# Antibody Fv substitutions against a DUF1064 domain-containing protein

## Target and site

The target was a DUF1064 domain-containing protein, possibly a single domain of it. The starting antibody Fv lay along an exposed β-strand and reached a neighbouring helix, mainly through CDR-H2. All structures were modelled, and every binding outcome is a prediction drawn from them rather than a measurement.

Target sequence: MRANTLLALGRLKPGQMNKTETAYRDHLRALKAAGEVLDFRFEAITLKLAQDLRYTPDFFVLKPDGSIEFHEVKGSRAIFRDDAKAKCKMCAQLNQWATLIVVYPRRKKDGGGWEYETFEPSNLW

Starting design: VH: EVQLVESGGGVVQPGGSLRLSCAASGFFLDNLAIHWVRQAPGKGLEWVSVIIVQFNTYYYADSVKGRFSISRDDSKNSLYLQMNSLRTEDTALYYCAKGPEPDPKSSPLGRWVMDVWGQGTTVTVSS VL: QSVLTQPPSASGTPGQRVTISCSGSSSKFGKLEMNWYQQLPGTAPKLLIYSNDERPSGVPDRFSGSKSGTSASLAISGLQSEDEADYYCAAQYRPHRTVFGGGTKLTVL

A model of the two together, with the target as the first chain:
């Protein structure tokens, strides 16, 4: 799945960020300033998962080694429902040229920061 | 002299909890990746978790996700591994290990090498 | 099972050259850098090779690493009795996850 998928799906402009996405964008800015991220963009790509099923990850992230990551920001694990999980699993399976990561904010009482969860494609078949 | 020293291991029943410590001396943790790696008796090495201290980001192996959590105490230059809902398959020698300090002249990819290991602390989960 | 496959054992006599293989099960393994760790009996692992073929200070030059495609190899020339140990290949498998091979027990006869 390559950049021409972006053009075929016709994403014209990104939507607005919620508070958690805004906080994560600021985290990505810090990573970019430190050289851990080369570039990133909010809602840069919409992926076709199936006929009439599309998915736009929150962030497209380019790593210094040239690898591509999609970061999906969720406010908590409780909000991350089964239908969204299914889309993430499909995305990871269909787009193995990139890595899908779901990101959760840690609570202030637990020291803050971010917890990452990777959705790996199934290769056990 | 650069050292990592683990402590807090012991014997616990299934379902119990234990908190391991990883204390660093001779260097500061603040720019490093710090890993927990375990080794069940007679078995190989299994990666457990990592914290990227500079960015306060945390990753866990699927086998421990939701049960184990890393915390930090910067005043003691130490990290902790809180282990809850322990199972017999968690029985192992637990090591902490560090990546090298980032070099601005080098690729940041080298930070994931584990160049210093502690001697480990033993966790036994049995009834 | 492990993403990285090693033979469970290897053996040689003093002075011989021994190789230990490490094979990745995914095409993404071809882009990854391989590290090797030595674990002497009763001790913590020690970094032996990093970035496919680099030796840390203090590691003898009779230890060498290589990688071609999805396969990596550790070679020990001039085998010595103190080389009897377990050897693990490892890679940073994205993101930020380290994967170890199953380990190879080297016996020096």
């Amino acid at each position: 799945m390559r950049a021409n998928t972006l053009l075929a799906l016709g994403r014209l402009k990104p939507g607005q960020m919620n508070k958690t996405e805004t906080a994560y964008r600021d985290h990505l800015r810090a990573l970019k300033a430190a050289g851990e991220v080369l570039d990133f963009r909010f809602e840069a790509i919409t992926l076709k998962l199936a006929q009439d099923l599309r998915y736009t990850p929150d962030f497209f992230v380019l790593k210094p080694d040239g690898s591509i990551e999609f970061h999906e920001v969720k406010g908590s694990r409780a909000i991350f429902r089964d239908d969204a999980k299914a889309k993430c699993k499909m995305c990871a399976q269909l787009n193995q040229w990139a890595t899908l990561i779901v990101v959760y904010p840690r609570r202030k009482k637990d020291g803050g920061g971010w917890e990452y969860e990777t959705f790996e494609p199934s290769n056990l078949w | 002299e650069v050292q990592l020293v683990e402590s807090g291991g012991g014997v616990v029943q299934p379902g119990g909890s234990l908190r391991l410590s990883c204390a660093a001396s001779g260097f500061f943790l603040d720019n490093l990746a710090i890993h927990w790696v375990r080794q069940a008796p007679g078995k190989g090495l299994e990666w457990v978790s990592v914290i990227i201290v500079q960015f306060n980001t945390y990753y866990y192996a699927d086998s421990v996700k939701g049960r184990f959590s890393i915390s930090r105490d910067d005043s003691k230059n130490s990290l902790y591994l809180q282990m809850n809902s322990l199972r017999t398959e968690d029985t192992a020698l637990y090591y902490c290990a560090k990546g090298p300090e980032p070099d601005p002249k080098s690729s940041p990819l080298g930070r994931w090498v584990m160049d210093v290991w502690g001697q480990g602390t033993t966790v036994t989960v049995s009834s | 099972q492990s993403v990285l496959t090693q033979p469970p054992s290897a053996s040689g006599t003093p002075g011989q050259r021994v190789t230990i293989s490490c094979s990745g099960s995914s095409s993404k393994f071809g882009k990854l850098e391989m590290n090797w760790y030595q674990q002497l009996p009763g001790t913590a692992p020690k970094l032996l090779i990093y970035s496919n073929d680099e030796r840390p200070s203090g590691v003898p030059d009779r230890f060498s690493g290589s990688k071609s495609g999805t396969s990596a190899s550790l070679a020990i020339s001039g085998l010595q009795s103190e080389d009897e140990a377990d050897y693990y290949c490892a890679a940073q498998y994205r993101p930020h996850r380290t994967v170890f091979g199953g380990g190879t027990k080297l016996t020096v006869l």

Numbering is sequential along each chain. Binder residues are marked VH or VL, and unmarked residues belong to the target.

## CDR-L3 and CDR-H2

Round 1 combined VH p.Leu109Ala with VL p.Lys31Arg, p.Arg94Lys and p.His96Tyr. The first two positions had no stable contacts, VL Arg94 hydrogen-bonded to Ser67, and VL His96 grazed Lys63. The complex was predicted to be tighter than the starting one, and all four substitutions were kept. VL Lys94 formed a salt bridge with Glu120, while VL Tyr96 hydrogen-bonded to Lys63 and lay against Ile101 and Tyr116. These gains plausibly outweighed the loss of the Ser67 bond and of VL Pro95's contact with Thr118.

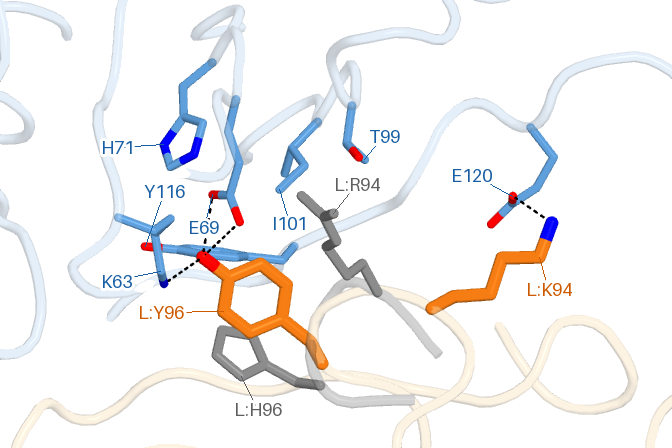
VL p.Arg94Lys and p.His96Tyr near Lys63, Ile101, Tyr116 and Glu120, with old side chains gray, new ones orange and target residues blue. Here and below, any dashes link polar atoms that lie close in one sampled model; the description keeps to bonds found in a majority of the models.

Round 2 introduced VH p.Phe55Tyr, p.Tyr59Asn and p.Arg111Lys with VL p.Tyr96His. VH Phe55 had rested on Leu31, Ala34 and Glu36, VH Tyr59 on Tyr116, and VH Arg111 had paired with Glu36. VL Tyr96 held its new contacts. Next to the best design so far, the variant was predicted to bind far worse. No reliable pose emerged, and no single substitution could be blamed.

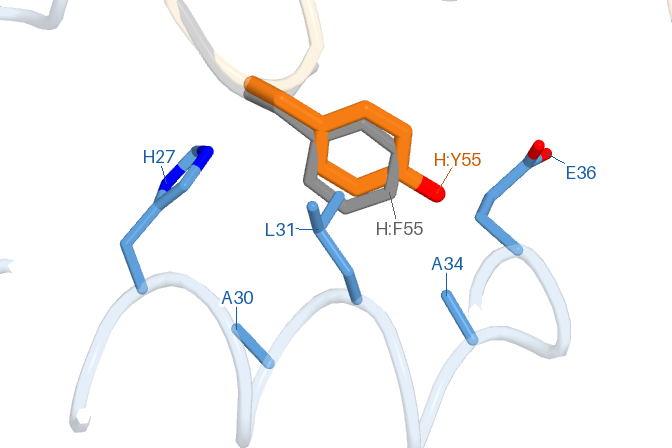
VH p.Phe55Tyr near Leu31, Ala34 and Glu36.

Round 3 tested VH p.Tyr58Ala and VL p.Pro95Leu. VH Tyr58 leaned on Arg106 and shared backbone hydrogen bonds with Trp114 and Tyr116, while VL Pro95 touched Thr99. With these substitutions, engagement was expected to be severely impaired. The binder could not be placed reliably, perhaps because it lost an aromatic surface, a proline that constrained the loop, or both.

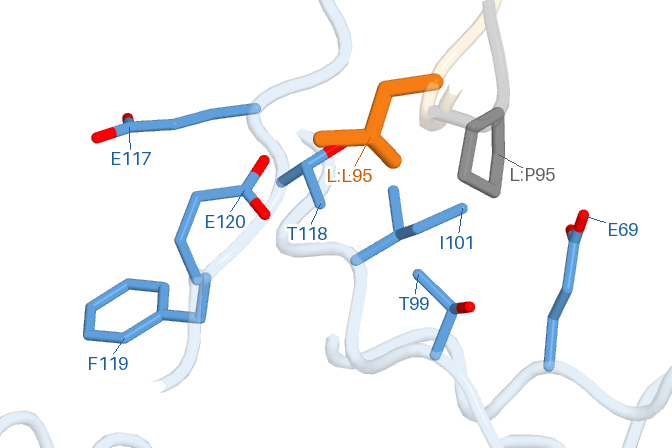
VL p.Pro95Leu near Thr99 and Thr118, overlaid on the earlier pose.

Round 4 brought together VH p.Phe55Leu, p.Thr57Glu and p.Tyr58Trp with VL p.Lys28Asp. The old residues contacted, respectively, the helix, Tyr116, Arg106 and the strand, and (faintly) Gln96. The computed verdict was a greatly impaired binder. Its position was uncertain, though reshaping so much of CDR-H2 may have disturbed the strand pairing.

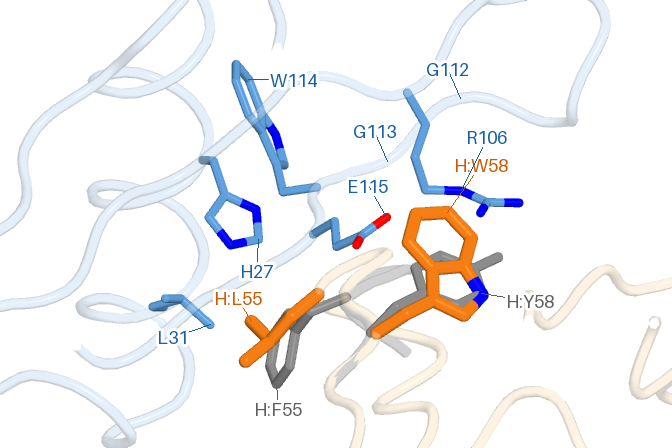
VH p.Phe55Leu and p.Tyr58Trp near Leu31, Arg106 and Trp114, overlaid on the earlier pose.

Round 5 made only VL p.Tyr96Ala, replacing the side chain that met Lys63, Ile101 and Tyr116. According to the prediction, this made the binder far worse at holding the target. No dependable pose remained. Alanine can neither fill that space nor offer a side-chain hydrogen bond, which probably explained the loss.

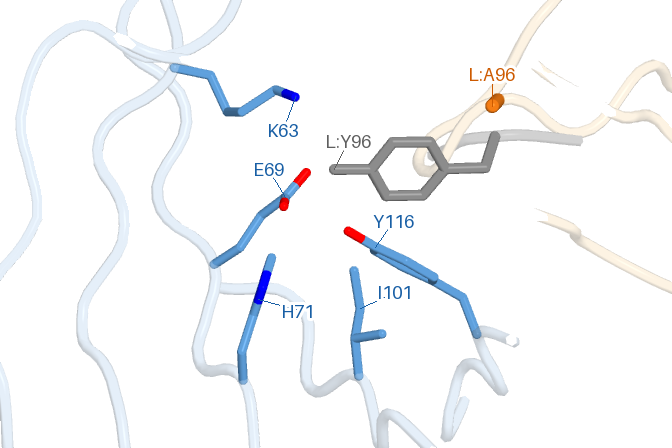
VL p.Tyr96Ala near Lys63, Ile101 and Tyr116.

## The strand edge and its flanks

Round 6 paired VH p.Tyr58Phe, at the residue lying on Arg106, with VL p.Pro95Ile, at the one touching Thr99. The complex was predicted to be far looser than with the best design so far, and its arrangement was unresolved. Keeping the aromatic ring was therefore insufficient, although the missing hydroxyl could not be separated from the missing proline.

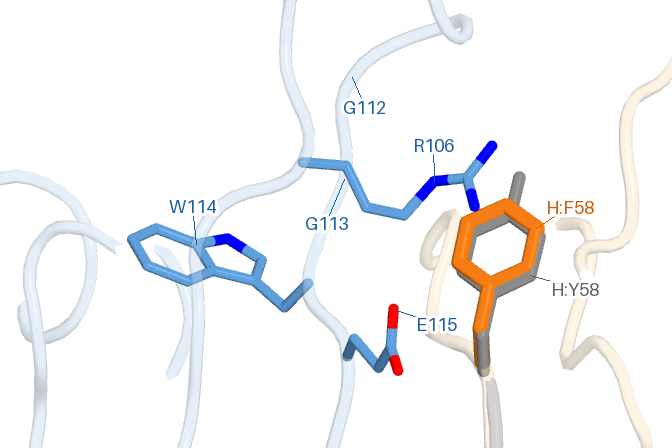
VH p.Tyr58Phe near Arg106 and Trp114.

Round 7 applied VH p.Asn56Arg, p.Thr57Gln, p.Tyr58His and p.Arg111Lys. VH Asn56 had hydrogen-bonded to the backbones of Gly111, Gly112 and Trp114 and touched Gly113. The others contacted Tyr116, Arg106 and the strand, and Glu36, respectively. The variant was predicted to bind far worse, with no trustworthy pose. A long arginine may have fitted poorly against the glycine-rich turn, among other possible causes.

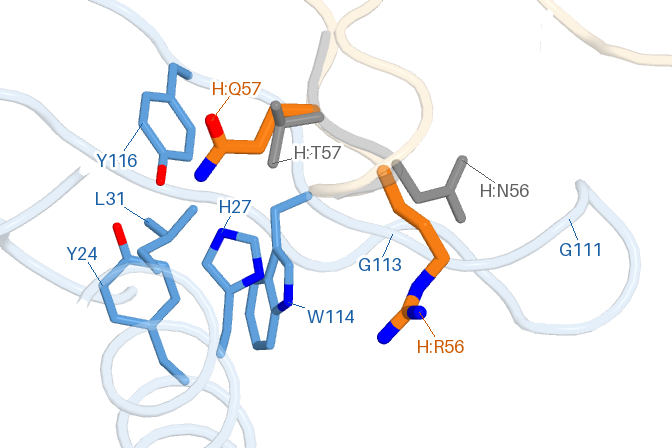
VH p.Asn56Arg and p.Thr57Gln near Gly111, Trp114 and Tyr116, overlaid on the earlier pose.

Round 8 combined VH p.Phe55Tyr and p.Thr57Trp, whose original side chains met the helix and Tyr116, respectively. Engagement was expected to be sharply reduced. The model gave no clear placement, and the added bulk may have crowded the space between helix and strand.

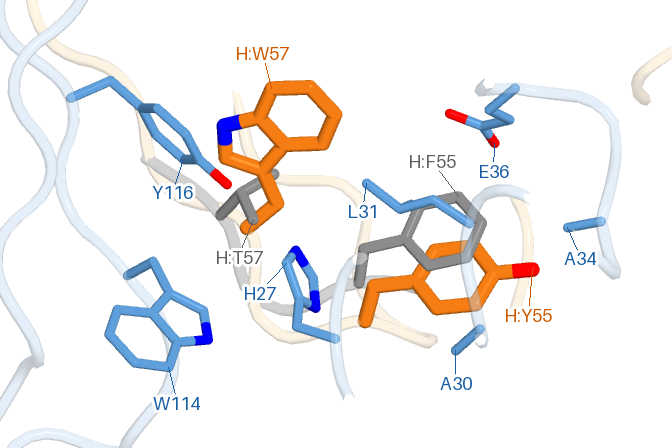
VH p.Phe55Tyr and p.Thr57Trp near His27, Leu31 and Tyr116.

Round 9 tested VH p.Arg111Tyr and VL p.Tyr96Phe, at residues that formed a salt bridge with Glu36 and a hydrogen bond with Lys63, respectively. The predicted verdict was a much poorer binder. No convincing pose was found. The substitutions removed a charge and a hydroxyl, and either loss could have mattered.

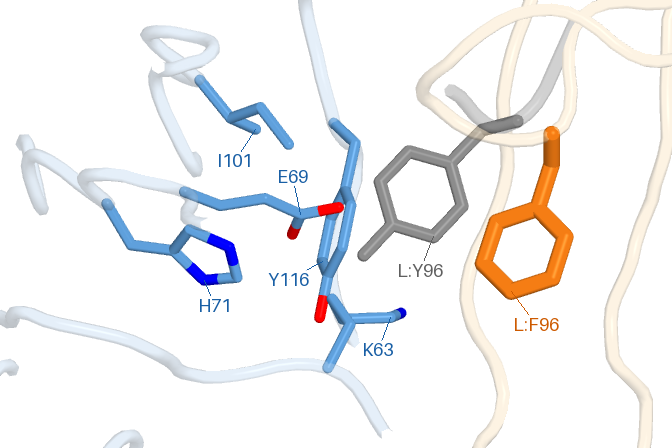
VL p.Tyr96Phe near Lys63, Ile101 and Tyr116, overlaid on the earlier pose.

Round 10 introduced VH p.Asn56Ser and p.Tyr58Asp, at the residues bonded along the glycine-rich turn and the strand. According to the prediction, the binder held the target far less well, and its pose was indeterminate. Serine may have been too short to reach the turn, and aspartate, though opposite in charge to Arg106, offered it no ring to lie against.

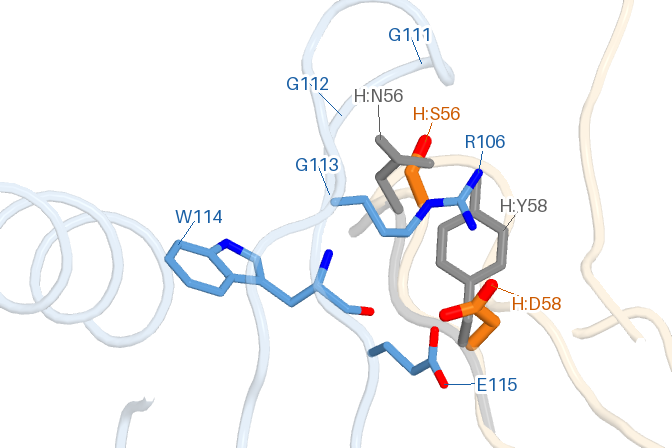
VH p.Asn56Ser and p.Tyr58Asp near Arg106, Gly111 and Gly112, overlaid on the earlier pose.

## The light-chain rim and the heavy-chain loops

Round 11 made VL p.Leu32Arg and p.Arg97Ala, where neither old residue had a persistent target contact. The complex was predicted to be tighter than with the best design so far, and both were carried forward. VL Arg32 only brushed Asp65, VL Ala97 made no stable contact, and VL Lys94 lost its salt bridge with Glu120. The contacts did not explain the gain.

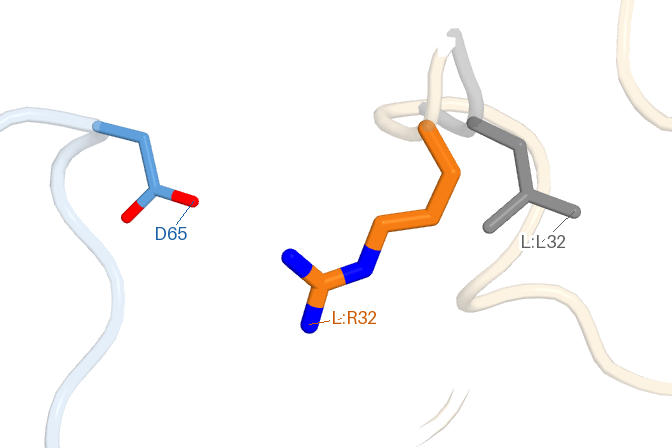
VL p.Leu32Arg near Asp65.

Round 12 tested VH p.Thr57Ile alone, at a residue that touched only Tyr116. Next to the best design so far, the variant was predicted to bind better, and it was retained. VH Ile57 reached His27 and Leu31 as well as Tyr116. Elsewhere, VH Tyr59 gained a hydrogen bond to the Thr118 backbone and VL Arg31 to the Asp65 backbone. Isoleucine, β-branched like threonine but larger and nonpolar, probably filled the gap between helix and strand while preserving the strand geometry.

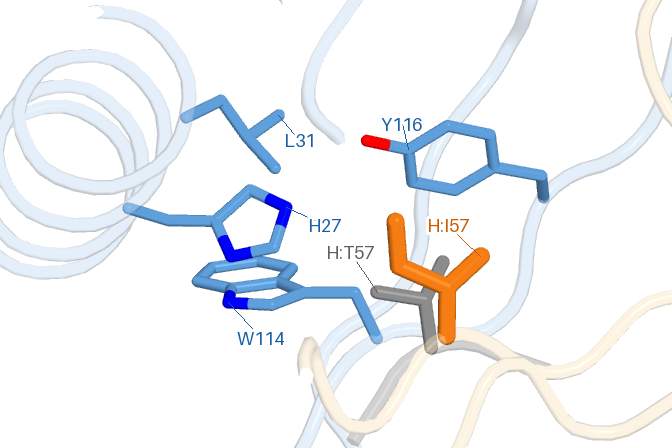
VH p.Thr57Ile near His27, Leu31 and Tyr116.

Round 13 made VH p.Tyr59Phe. The tyrosine by then lay along Tyr116, Glu117 and Thr118 and hydrogen-bonded to Thr118. With this substitution, engagement was expected to be impaired. Phenylalanine kept the same neighbours but lost the hydrogen bonding, suggesting that the hydroxyl contributed beyond the ring.

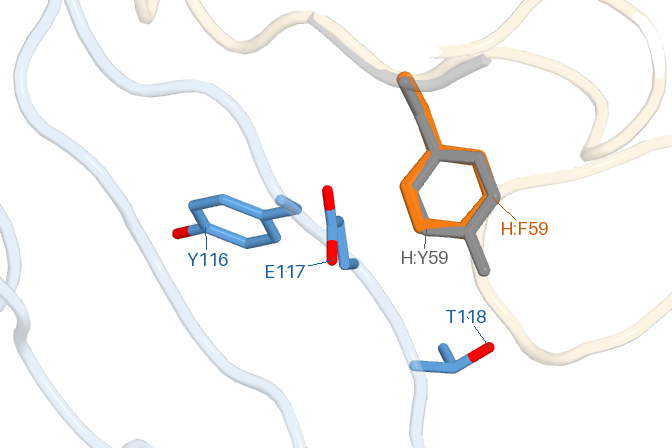
VH p.Tyr59Phe near Tyr116, Glu117 and Thr118.

Round 14 combined VH p.Phe55Arg, p.Asn56Thr and p.Tyr59Val with VL p.Arg32Phe. The VH residues had engaged the helix, the glycine-rich turn and the strand, while VL Arg32 no longer had a stable contact. The computed verdict was a greatly weakened binder. VH Arg55 gained a salt bridge with Glu36 but lost Ala34, VH Thr56 kept only the backbone bond to Trp114, and VH Val59 merely grazed Tyr116. VL Phe32 found no steady partner, and VL Arg31 released Asp65. The new charge pair apparently could not offset these losses.

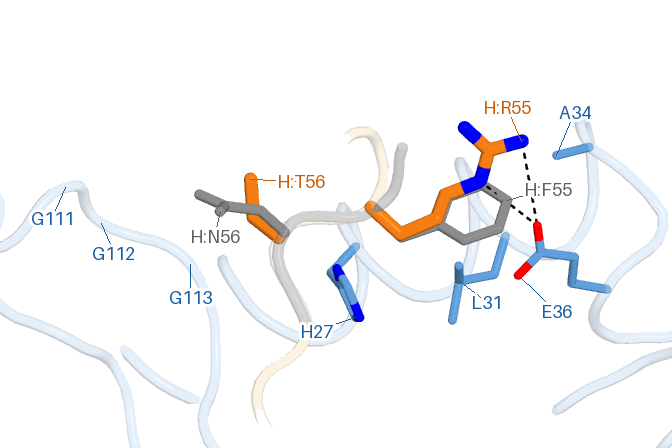
VH p.Phe55Arg and p.Asn56Thr near Leu31, Glu36 and Gly112.

Round 15 introduced VH p.Glu101Arg and p.Pro108Gly in CDR-H3. The glutamate had no stable target contact, and the proline skimmed Glu36. According to the prediction, the binder became far worse at holding the target. Neither new residue made a lasting contact, and VL Tyr96 lost touch with Ile101. These small changes hardly explained the drop, though charge reversal or added flexibility may have altered the loop.

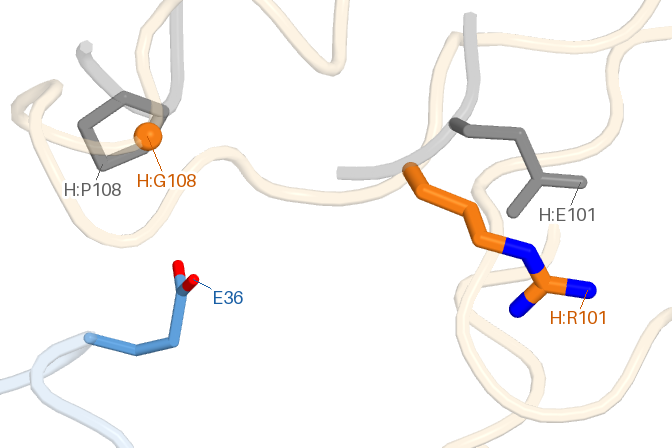
VH p.Pro108Gly and p.Glu101Arg with the target's Glu36.

## The complex and the target's preferences

The best design overall came from round 12. It carried VH p.Thr57Ile and p.Leu109Ala with VL p.Lys31Arg, p.Leu32Arg, p.Arg94Lys, p.His96Tyr and p.Arg97Ala. It was predicted to bind far better than the starting design, with moderate confidence in the modelled interface.

Final design: VH: EVQLVESGGGVVQPGGSLRLSCAASGFFLDNLAIHWVRQAPGKGLEWVSVIIVQFNIYYYADSVKGRFSISRDDSKNSLYLQMNSLRTEDTALYYCAKGPEPDPKSSPAGRWVMDVWGQGTTVTVSS VL: QSVLTQPPSASGTPGQRVTISCSGSSSKFGRREMNWYQQLPGTAPKLLIYSNDERPSGVPDRFSGSKSGTSASLAISGLQSEDEADYYCAAQYKPYATVFGGGTKLTVL

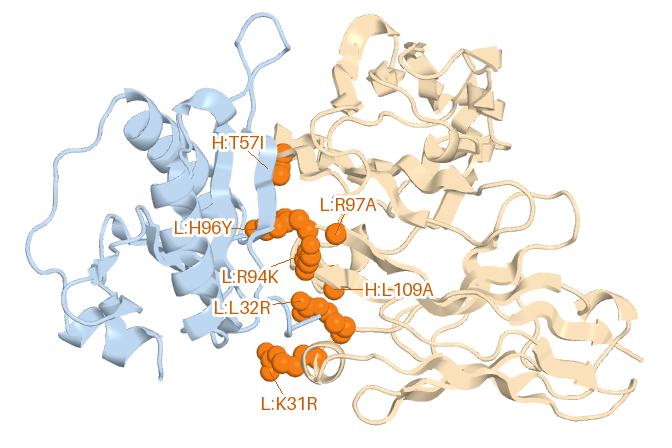
The final complex, with the target pale blue, the binder pale orange and side chains differing from the start as orange spheres.

The predictions favored a CDR-H2 paired by its backbone to Trp114 and Tyr116, with a branched nonpolar side chain at VH 57 bridging helix and strand. They also favored tyrosines that supplied both packing and hydrogen bonding, at VH 59 against Thr118 and at VL 96 against Lys63, Glu69, Ile101 and Tyr116. Single substitutions supported these three positions.

Evidence from combined substitutions, which was less direct, favored keeping VH Phe55 on the helix, VH Asn56 at the glycine-rich turn, VH Tyr58 on Arg106, VH Arg111 opposite Glu36 and VL Pro95 beside Thr99. The final model also paired VH Lys65 with Glu117 and gathered light-chain residues around Trp125, but these contacts were not tested individually.

The predictions argued against removing the VH Tyr59 hydroxyl, truncating VL Tyr96, replacing several CDR-H2 residues at once, or assuming that CDR-H3 residues with little target contact were free to change.